The target was PilT from Mahella, a twitching motility protein of the ATPase family that retracts type IV pili; the sequence used may be just one domain of it. The binding site was a largely helical surface with adjoining loops and strand edges, where hydrophobic side chains lay among charged ones.

Target sequence: MLNVIFGETGSGKTKKMIDMANKAAESCKGDIVFIDDGKRYMYDLIHQVRFIDASEFKLDDPRVLYGFLCGIIARDFDIDMIFIDDFLKLVNMELDELDEFFSSLDQLSERIGVRIVADVSASPQNIPAFLNKYLIIEE

Starting design, a 68-residue minibinder: GKTLLERFAELLLGAPFDGLDDLREAGLEALEEAIENGELDEEDDSDEADEAFRKVVVDAAEEYIENQ

Structure prediction before any mutation:
């Protein structure tokens, strides 16, 4: 299942992602993976979380990011969750271009039993309709 | 059980993107060559080996896309 944390820059999405990853690592039996563009948040994660720095990769095509994720999963059979921080910055794409890609991630997630949580920073005035089915409802 | 190459191939199977079958083949060829040349070791489970595996996959994908 693909879940998306949506909000404006500075809304606390990365802290929420980190809190979710740390909590999951304490409760899940499998591995928790956290993907970020650089290492600035690496020390905010507890040591059980597997941190992956994507900053040396040019993941500006969703097919490349998909292969990147498959490479991670191929090497680790026990992943329960994958967190992807600052998703649009990582792939360098516009949100309205990602419908098929999010559908592909959701299908992959369901097929292999790995939850994928992506944090998306964008203007709230024009949320594409396709995103609604992935949104994590917050109070 | 399954080899790393077989698992990687299965993860890409059935993806809805156009051209993903060719991308899968490019990645598999690059991984096979890297293992044959000793650049990757399937028995090495270190973080460095994981990163090397991901680099081979990503580099192959970028090269394939650049040549389209």
């Amino acid at each position: 299942m693909l879940n998306v944390i949506f909000g404006e820059t500075g809304s606390g999405k990365t802290k929420k992602m980190i809190d979710m990853a740390n909590k999951a690592a304490e409760s899940c039996k499998g591995d928790i993976v956290f993907i970020d563009d650089g290492k600035r948040y690496m020390y905010d994660l507890i040591h059980q979380v597997r941190f992956i720095d994507a900053s040396e990769f040019k993941l500006d095509d969703p097919r490349v990011l998909y292969g990147f994720l498959c490479g991670i999963i191929a090497r680790d059979f026990d992943i329960d969750m994958i967190f992807i921080d600052d998703f649009l910055k990582l792939v360098n794409m516009e949100l309205d271009e990602l419908d098929e890609f999010f559908s592909s991630l959701d299908q992959l997630s369901e097929r292999i039993g790995v939850r994928i949580v992506a944090d998306v920073s964008a203007s709230p005035q024009n949320i594409p309709a396709f995103l609604n089915k992935y949104l994590i409802i917050e109070e | 059980g399954k080899t790393l190459l077989e698992r990687f191939a299965e993860l890409l199977l059935g993806a809805p993107f156009d051209g993903l079958d060719d991308l899968r083949e490019a990645g598999l060829e690059a991984l096979e060559e890297a293992i044959e040349n000793g650049e990757l070791d399937e028995e090495d489970d270190s973080d460095e080996a994981d990163e090397a595996f991901r680099k081979v996959v990503v580099d192959a994908a970028e090269e394939y896309i650049e040549n389209q």

Nothing was tested at the bench, so all structures and effects on binding are model predictions. Each round mutated the incumbent, the best design up to that point, and was judged against it. Mutated residues always belong to the binder, and the residues they touch belong to the target.

Round 1 combined L4F, L23I and V58A. In the binder's first helix L4 rested on target R75, in the second L23 rested on R63, and in the third V58 sat among F57, L59, V64 and F68. The combination was computed to be unfavorable, and the starting design stayed. No reliable bound arrangement emerged. Shrinking V58 may have left a hydrophobic hollow unfilled, but the mutations were not separated.

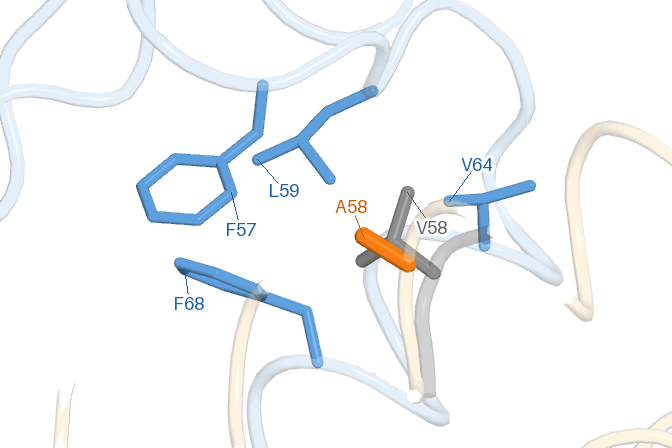
V58A is shown with target F57, L59, V64 and F68, with the old side chain in gray, the new one in orange and target residues in blue. Dashes in these pictures mark polar contacts in a single prediction; only those that persist from model to model count as bonds in the text.

Round 2 tried K55F at a third-helix lysine that only grazed target E56 and F57. Its effect was computed to be neutral, and it was not kept. The ring settled against both residues, while binder R7 gained a hydrogen bond to the A74 backbone and binder P16 reached Q107. Added contact evidently did not guarantee a gain.

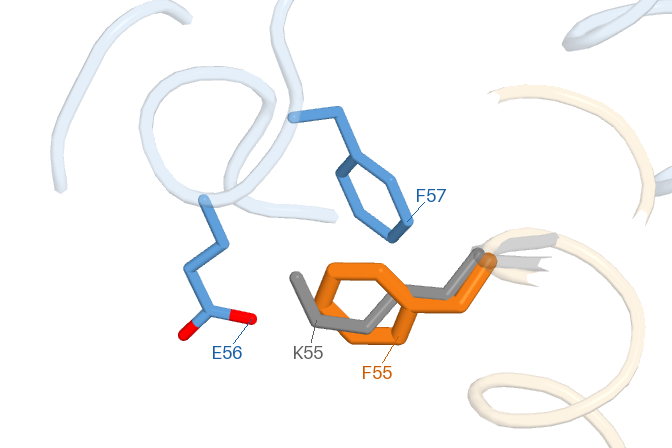
K55F is shown with target E56 and F57.

In round 3, E62N replaced a third-helix glutamate that lay against target V64, close to the negatively charged D60. The mutation was computed to be favorable and gave a new incumbent. Asparagine kept the V64 contact, leaned on K58 and hydrogen-bonded to its backbone. The neutral amide probably helped by relieving repulsion while supplying a hydrogen-bond donor.

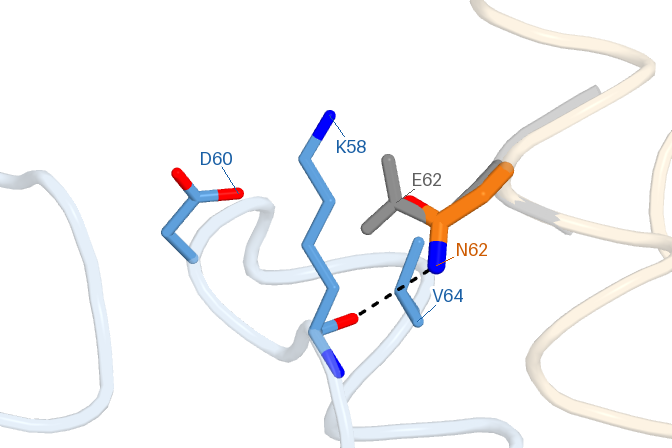
E62N is shown with target K58, D60 and V64.

Round 4 paired F8L with L13F. Binder F8, in the first helix, covered target C70 and G71, and L13, in the following loop, made a backbone hydrogen bond to R111. The pair was computed to be unfavorable and was dropped. L8 touched C70 and A74 but left G71, F13 merely brushed R111, and binder V57 lost target G67. Glycine leaves a flat patch on a helix, which a ring may cover better than leucine, though the lost hydrogen bond could also have mattered.

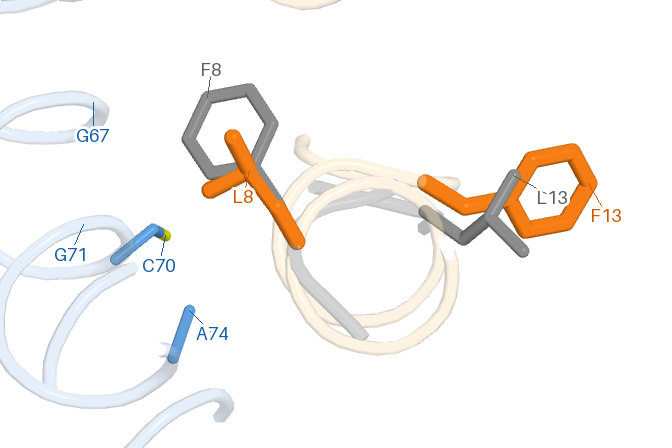
F8L and L13F are shown with target G67, C70, G71 and A74.

Round 5 introduced L13A and V58L, altering the loop residue bonded to target R111 and the valine nestled among F57, L59, V64 and F68. Computed to be strongly unfavorable, the design was discarded. A13 had no lasting contact, and L58 retained only F57 and F68. Binder R7, L11 and R54 also lost packing against I73, I112 and F57, respectively. Leucine may have fitted the valine's hollow poorly, although L13A could share the blame.

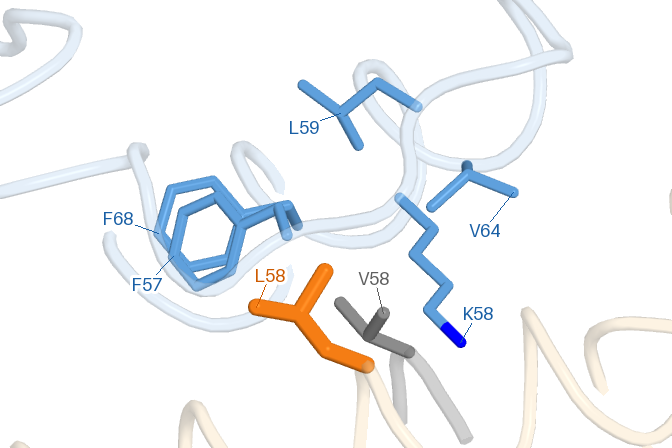
V58L is shown with target F57, K58, L59, V64 and F68.

Round 6 tested F53M alone, at a third-helix ring lying on target G71 and R75. This was computed to be unfavorable, leaving the incumbent in place. Methionine reached the same residues, but binder R7 no longer packed against I73. A flexible chain presumably matched the flat glycine and arginine surface less well than phenylalanine did.

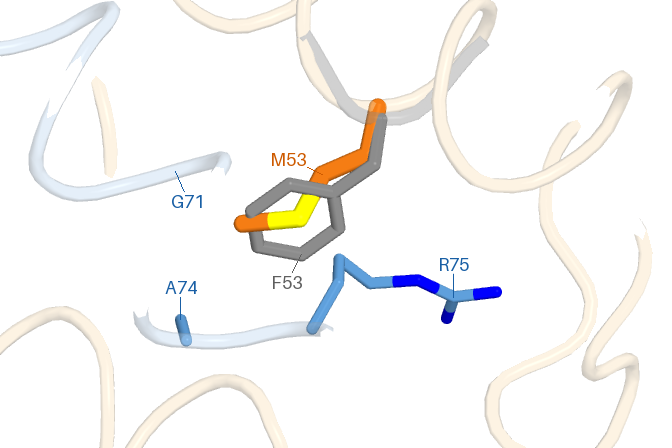
F53M is shown with target G71, A74 and R75.

Round 7 brought F8T and E10H to the first helix, where F8 covered target C70 and G71 and the E10 backbone bonded to R111. Together they were computed to be unfavorable, and neither was retained. H10 preserved the backbone bond and binder R7 gained one to the A74 backbone, but T8 only skimmed A74. Loss of the ring's coverage was the likelier cause, as suspected in round 4.

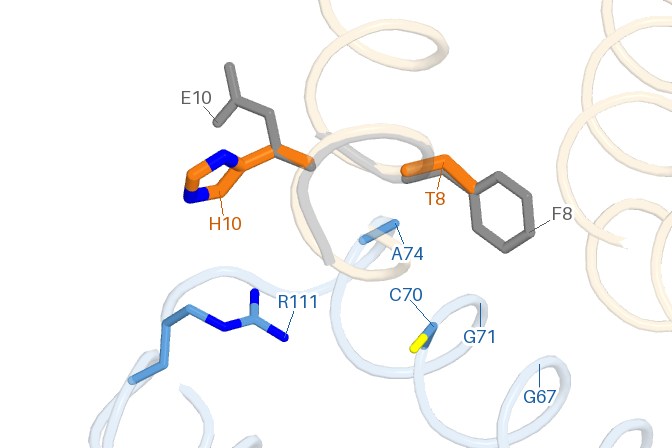
F8T and E10H are shown with target G67, C70, G71, A74 and R111.

In round 8, F17W enlarged a loop residue that touched target R63, Y66, E100, F101 and S104. The computed effect was negligible, so the incumbent stood. Tryptophan gained P62 but gave up E100 and S104, apparently an even exchange.

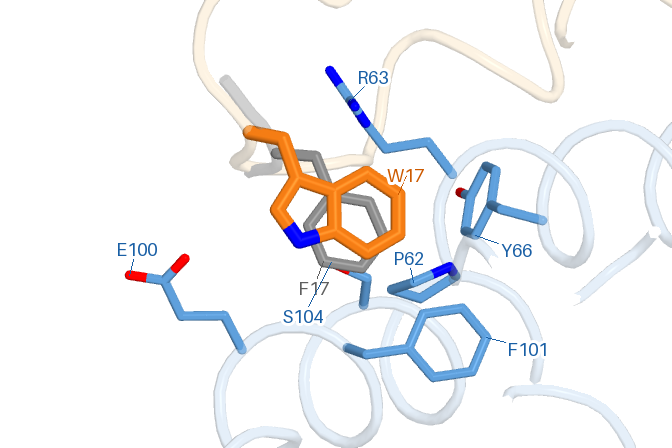
F17W is shown with target P62, R63, Y66, E100, F101 and S104.

Round 9 added a hydroxyl to the same ring, with its same partners, through F17Y. This too was computed to be neutral and was set aside. Tyrosine lay against target P62, R63, E100 and F101, and binder P16 picked up Q107. The hydroxyl found no hydrogen-bond partner on the target, which may explain the lack of benefit.

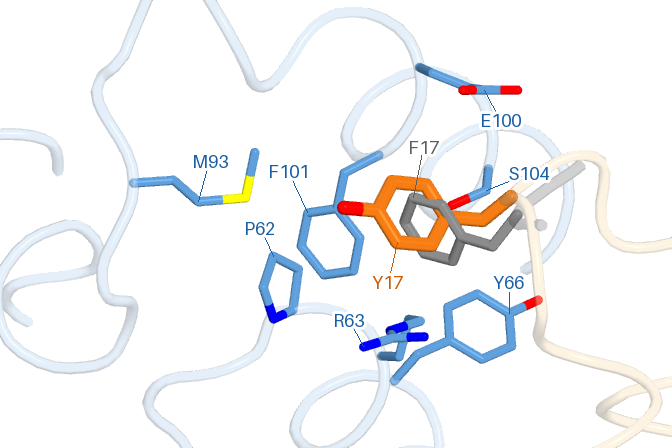
F17Y is shown with target P62, R63, Y66, M93, E100, F101 and S104.

Round 10 joined R54E and N62Q in the third helix. Binder R54 stretched across target I52, F57, F68 and I72, while N62 touched K58 and V64 and bonded to the K58 backbone. The result was computed to be unfavorable and was not adopted. E54 left I52 but formed a salt bridge with R50, and Q62 kept the old contacts and added a hydrogen bond to D60. Placing a carboxylate against hydrophobic residues may have cost more than these bonds returned, though the longer amide was not tested alone.

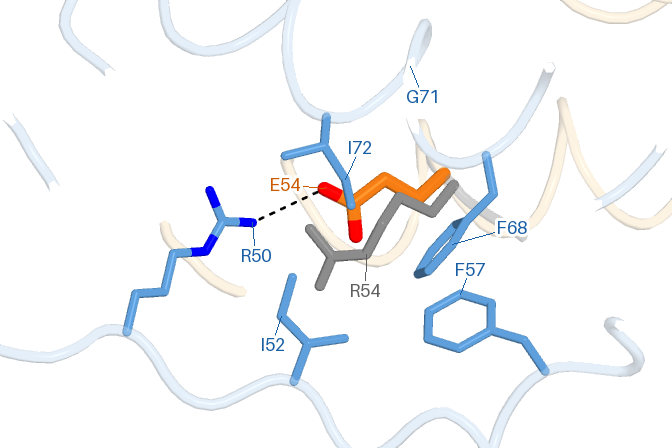
R54E is shown with target R50, I52, F57, F68, G71 and I72.

Round 11 used F17V to remove the loop ring that met target R63, Y66, E100, F101 and S104. The design was computed to be on a par with the incumbent, which remained. Valine held only R63 and F101, while binder P16 again reached Q107. Despite its many neighbors, the ring seemed to contribute little.

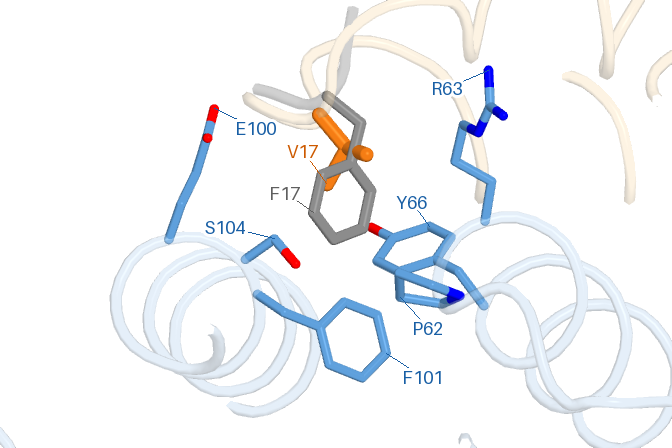
F17V is shown with target P62, R63, Y66, E100, F101 and S104.

Round 12 combined L23F, E51Q and R54I. Binder L23 touched target R63, E51 in the third helix sat near the like-charged E56, and R54 lay on I52, F57, F68 and I72. The net effect was computed to be neutral, and none was carried forward. F23 moved to G67, Q51 hydrogen-bonded to E56 and touched F57, and I54 kept the arginine's partners except I52. Binder V58 lost V64, so gains and losses may have cancelled.

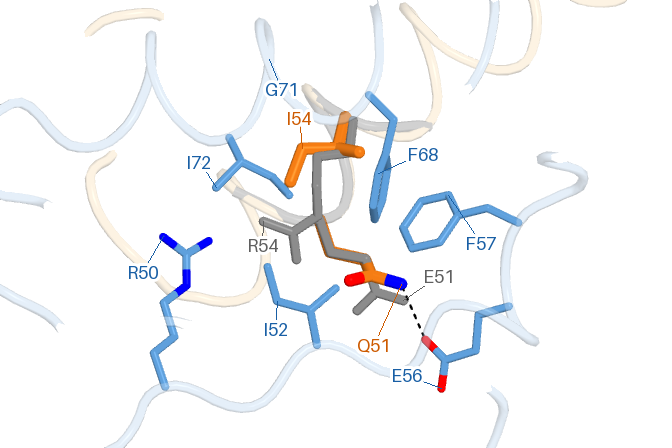
R54I and E51Q are shown with target R50, I52, E56, F57, F68, G71 and I72.

In round 13, D50Y replaced a third-helix aspartate that formed a salt bridge with target R75. The substitution was computed to be unfavorable and was rejected. Tyrosine packed against R75 but could not pair with its charge. Binder F8 gained A74, whereas binder R7, V57 and I65 slipped from I73, G67 and R63, respectively. The salt bridge probably helped hold the binder in position.

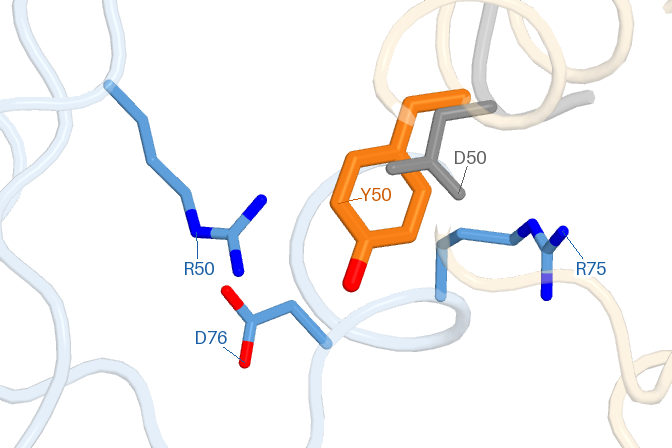
D50Y is shown with target R50, R75 and D76.

Round 14 made R7N, L11F and F53Y. In the first helix, R7 bonded to the target I73 backbone and touched I73, A74 and F77, while L11 lay among C70, I73, A74 and I112 with a backbone bond to R111. Binder F53 covered G71 and R75. The trio was computed to be strongly unfavorable, and the incumbent held. N7 lost I73 and its hydrogen bond, F11 added F77 and a backbone bond to Y66, Y53 kept its partners, and binder V57 left G67. Lost reach at position 7 or crowding by the larger side chains could have been responsible.

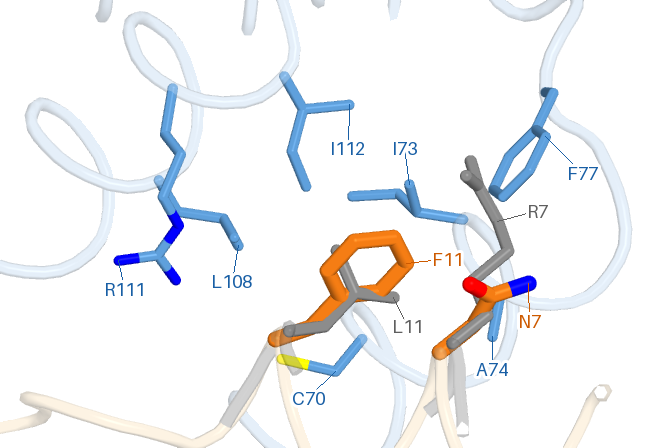
L11F and R7N are shown with target C70, I73, A74, F77, L108, R111 and I112.

Round 15 enlarged two third-helix residues with F53W and V58L, the first over target G71 and R75, the second among F57, L59, V64 and F68. This pair was computed to be strongly unfavorable and was abandoned. The binder could not be placed with any certainty. Both designs containing V58L had now fared poorly, suggesting a snug hollow, although each carried another mutation.

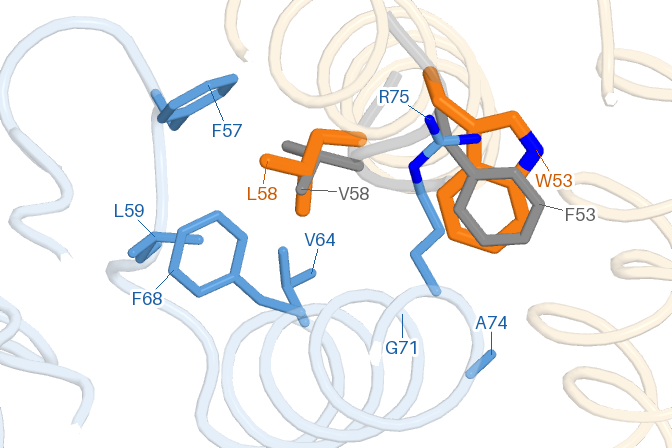
V58L and F53W are shown with target F57, L59, V64, F68, G71, A74 and R75.

Round 16 coupled F17L, at the loop ring touching target R63, Y66, E100, F101 and S104, with L20K, at a second-helix leucine touching R63. No appreciable change was computed, and neither was kept. L17 retained only R63, and K20 made no persistent contact. This part of the interface again appeared to bear little load.

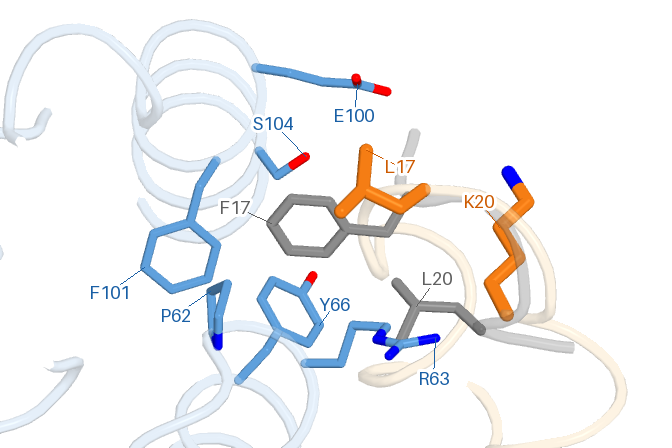
F17L and L20K are shown with target P62, R63, Y66, E100, F101 and S104.

Round 17 introduced L12F and R54F. Binder L12, in the first helix, lay on target Y66 and C70, and R54 spanned I52, F57, F68 and I72. The pair was computed to be strongly favorable and joined N62 in a new incumbent. F12 extended its contacts to G67, while F54 traded I52 for G71 and R75. Binder L11 also gained L108 and a backbone bond to Y66. A ring plausibly suited the aromatic-rich patch at position 54 better than a charged chain or the smaller isoleucine, but the credit could not be divided between the mutations.

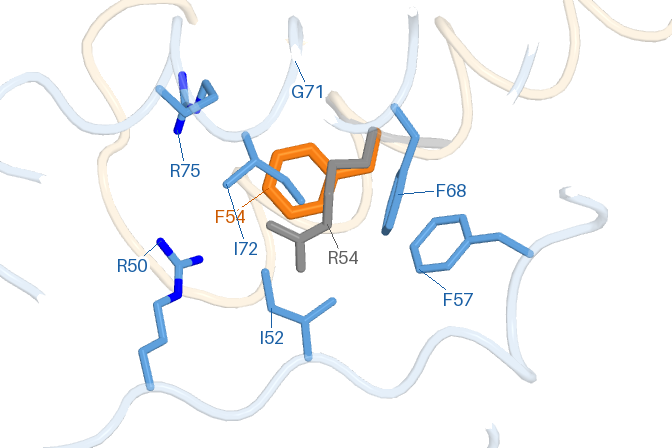
R54F is shown with target R50, I52, F57, F68, G71, I72 and R75.

Round 18 combined F8W, R24K and D47E. Binder F8 covered target C70 and G71, R24 in the second helix had no regular partner, and D47 in the third grazed R50. These mutations were computed to be favorable, and all entered the incumbent. W8 packed against C70 and A74 and hydrogen-bonded to the G67 backbone, while K24 and E47 stayed clear of the target. Binder L23 gained V64, although binder R7, F12 and F54 lost packing against A74, G67 and R75, respectively. Tryptophan's broad ring and donor NH offered the likeliest explanation, though F8W was never isolated.

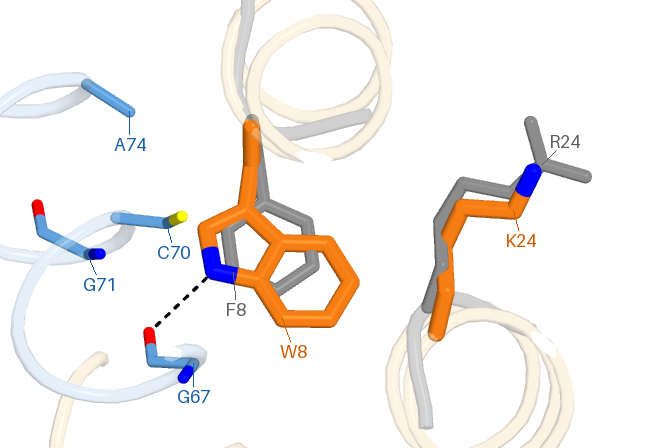
F8W and R24K are shown, with target G67, C70, G71 and A74 drawn.

Round 19 tried R7Q and E42W. Binder R7 now bonded to the target A74 backbone and lay on F77, while E42, in a loop, only brushed R75. The outcome was computed to be strongly unfavorable, and both were discarded. Q7 kept F77 but lost the hydrogen bond, and W42 remained peripheral. Binder F17 also lost a backbone bond to S104, and binder L23 left V64. As in round 14, a shorter, neutral residue at position 7 seemed unable to stand in for arginine, though other mutations accompanied it both times.

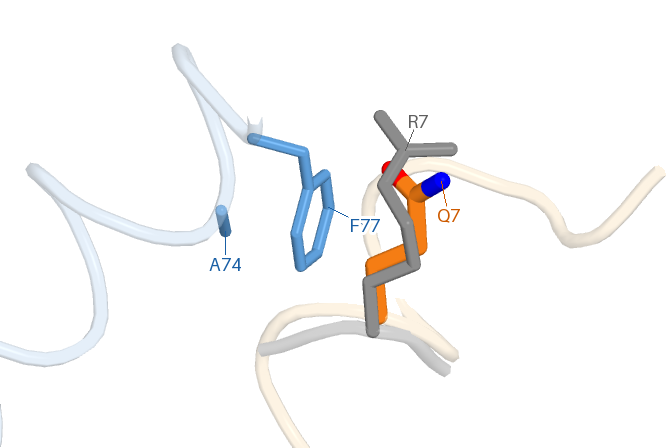
R7Q is shown with target A74 and F77.

The best design overall was thus the incumbent from round 18, carrying F8W, L12F, R24K, D47E, R54F and E62N. Relative to the start, this set was computed to be strongly favorable, and the interface was predicted with confidence.

Final design: GKTLLERWAELFLGAPFDGLDDLKEAGLEALEEAIENGELDEEDDSEEADEAFFKVVVDAANEYIENQ

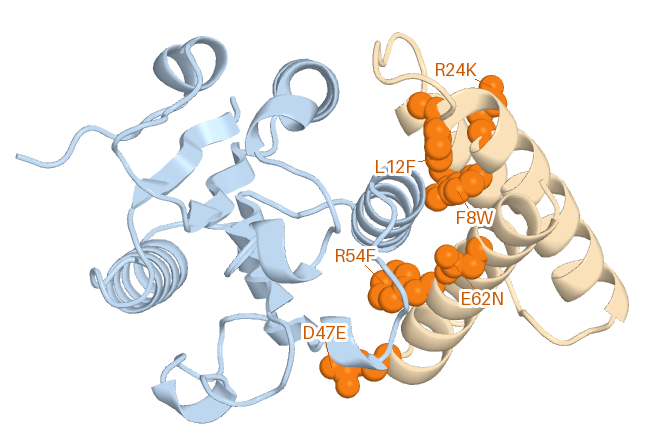
The final complex is shown with the target in pale blue, the binder in pale orange and the side chains that differ from the start as orange spheres.

The predictions favored a binder whose first and third helices closely covered the target helix running from Y66 to R75 and the hydrophobic patch around F57 and F68. The preferred designs carried aromatic side chains at binder positions 8, 12, 53 and 54, tryptophan at the first and phenylalanine at the others, along with leucine at 11 and valine at 58. Around this core they favored arginine at 7 to reach the target backbone, leucine at 13 near target R111, aspartate at 50 to pair with target R75, and asparagine at 62 beside target K58 and D60. Only the preferences at 50, 53 and 62 rested on single mutations.

The predictions argued against an acidic residue at 62 and against replacing F53 or D50. More tentatively, they disfavored an acid at 54, smaller side chains at 7 or 8, and resizing V58. Position 17 tolerated large and small hydrophobic residues alike, and a ring at 55 brought no benefit, so extra contact in those places earned little.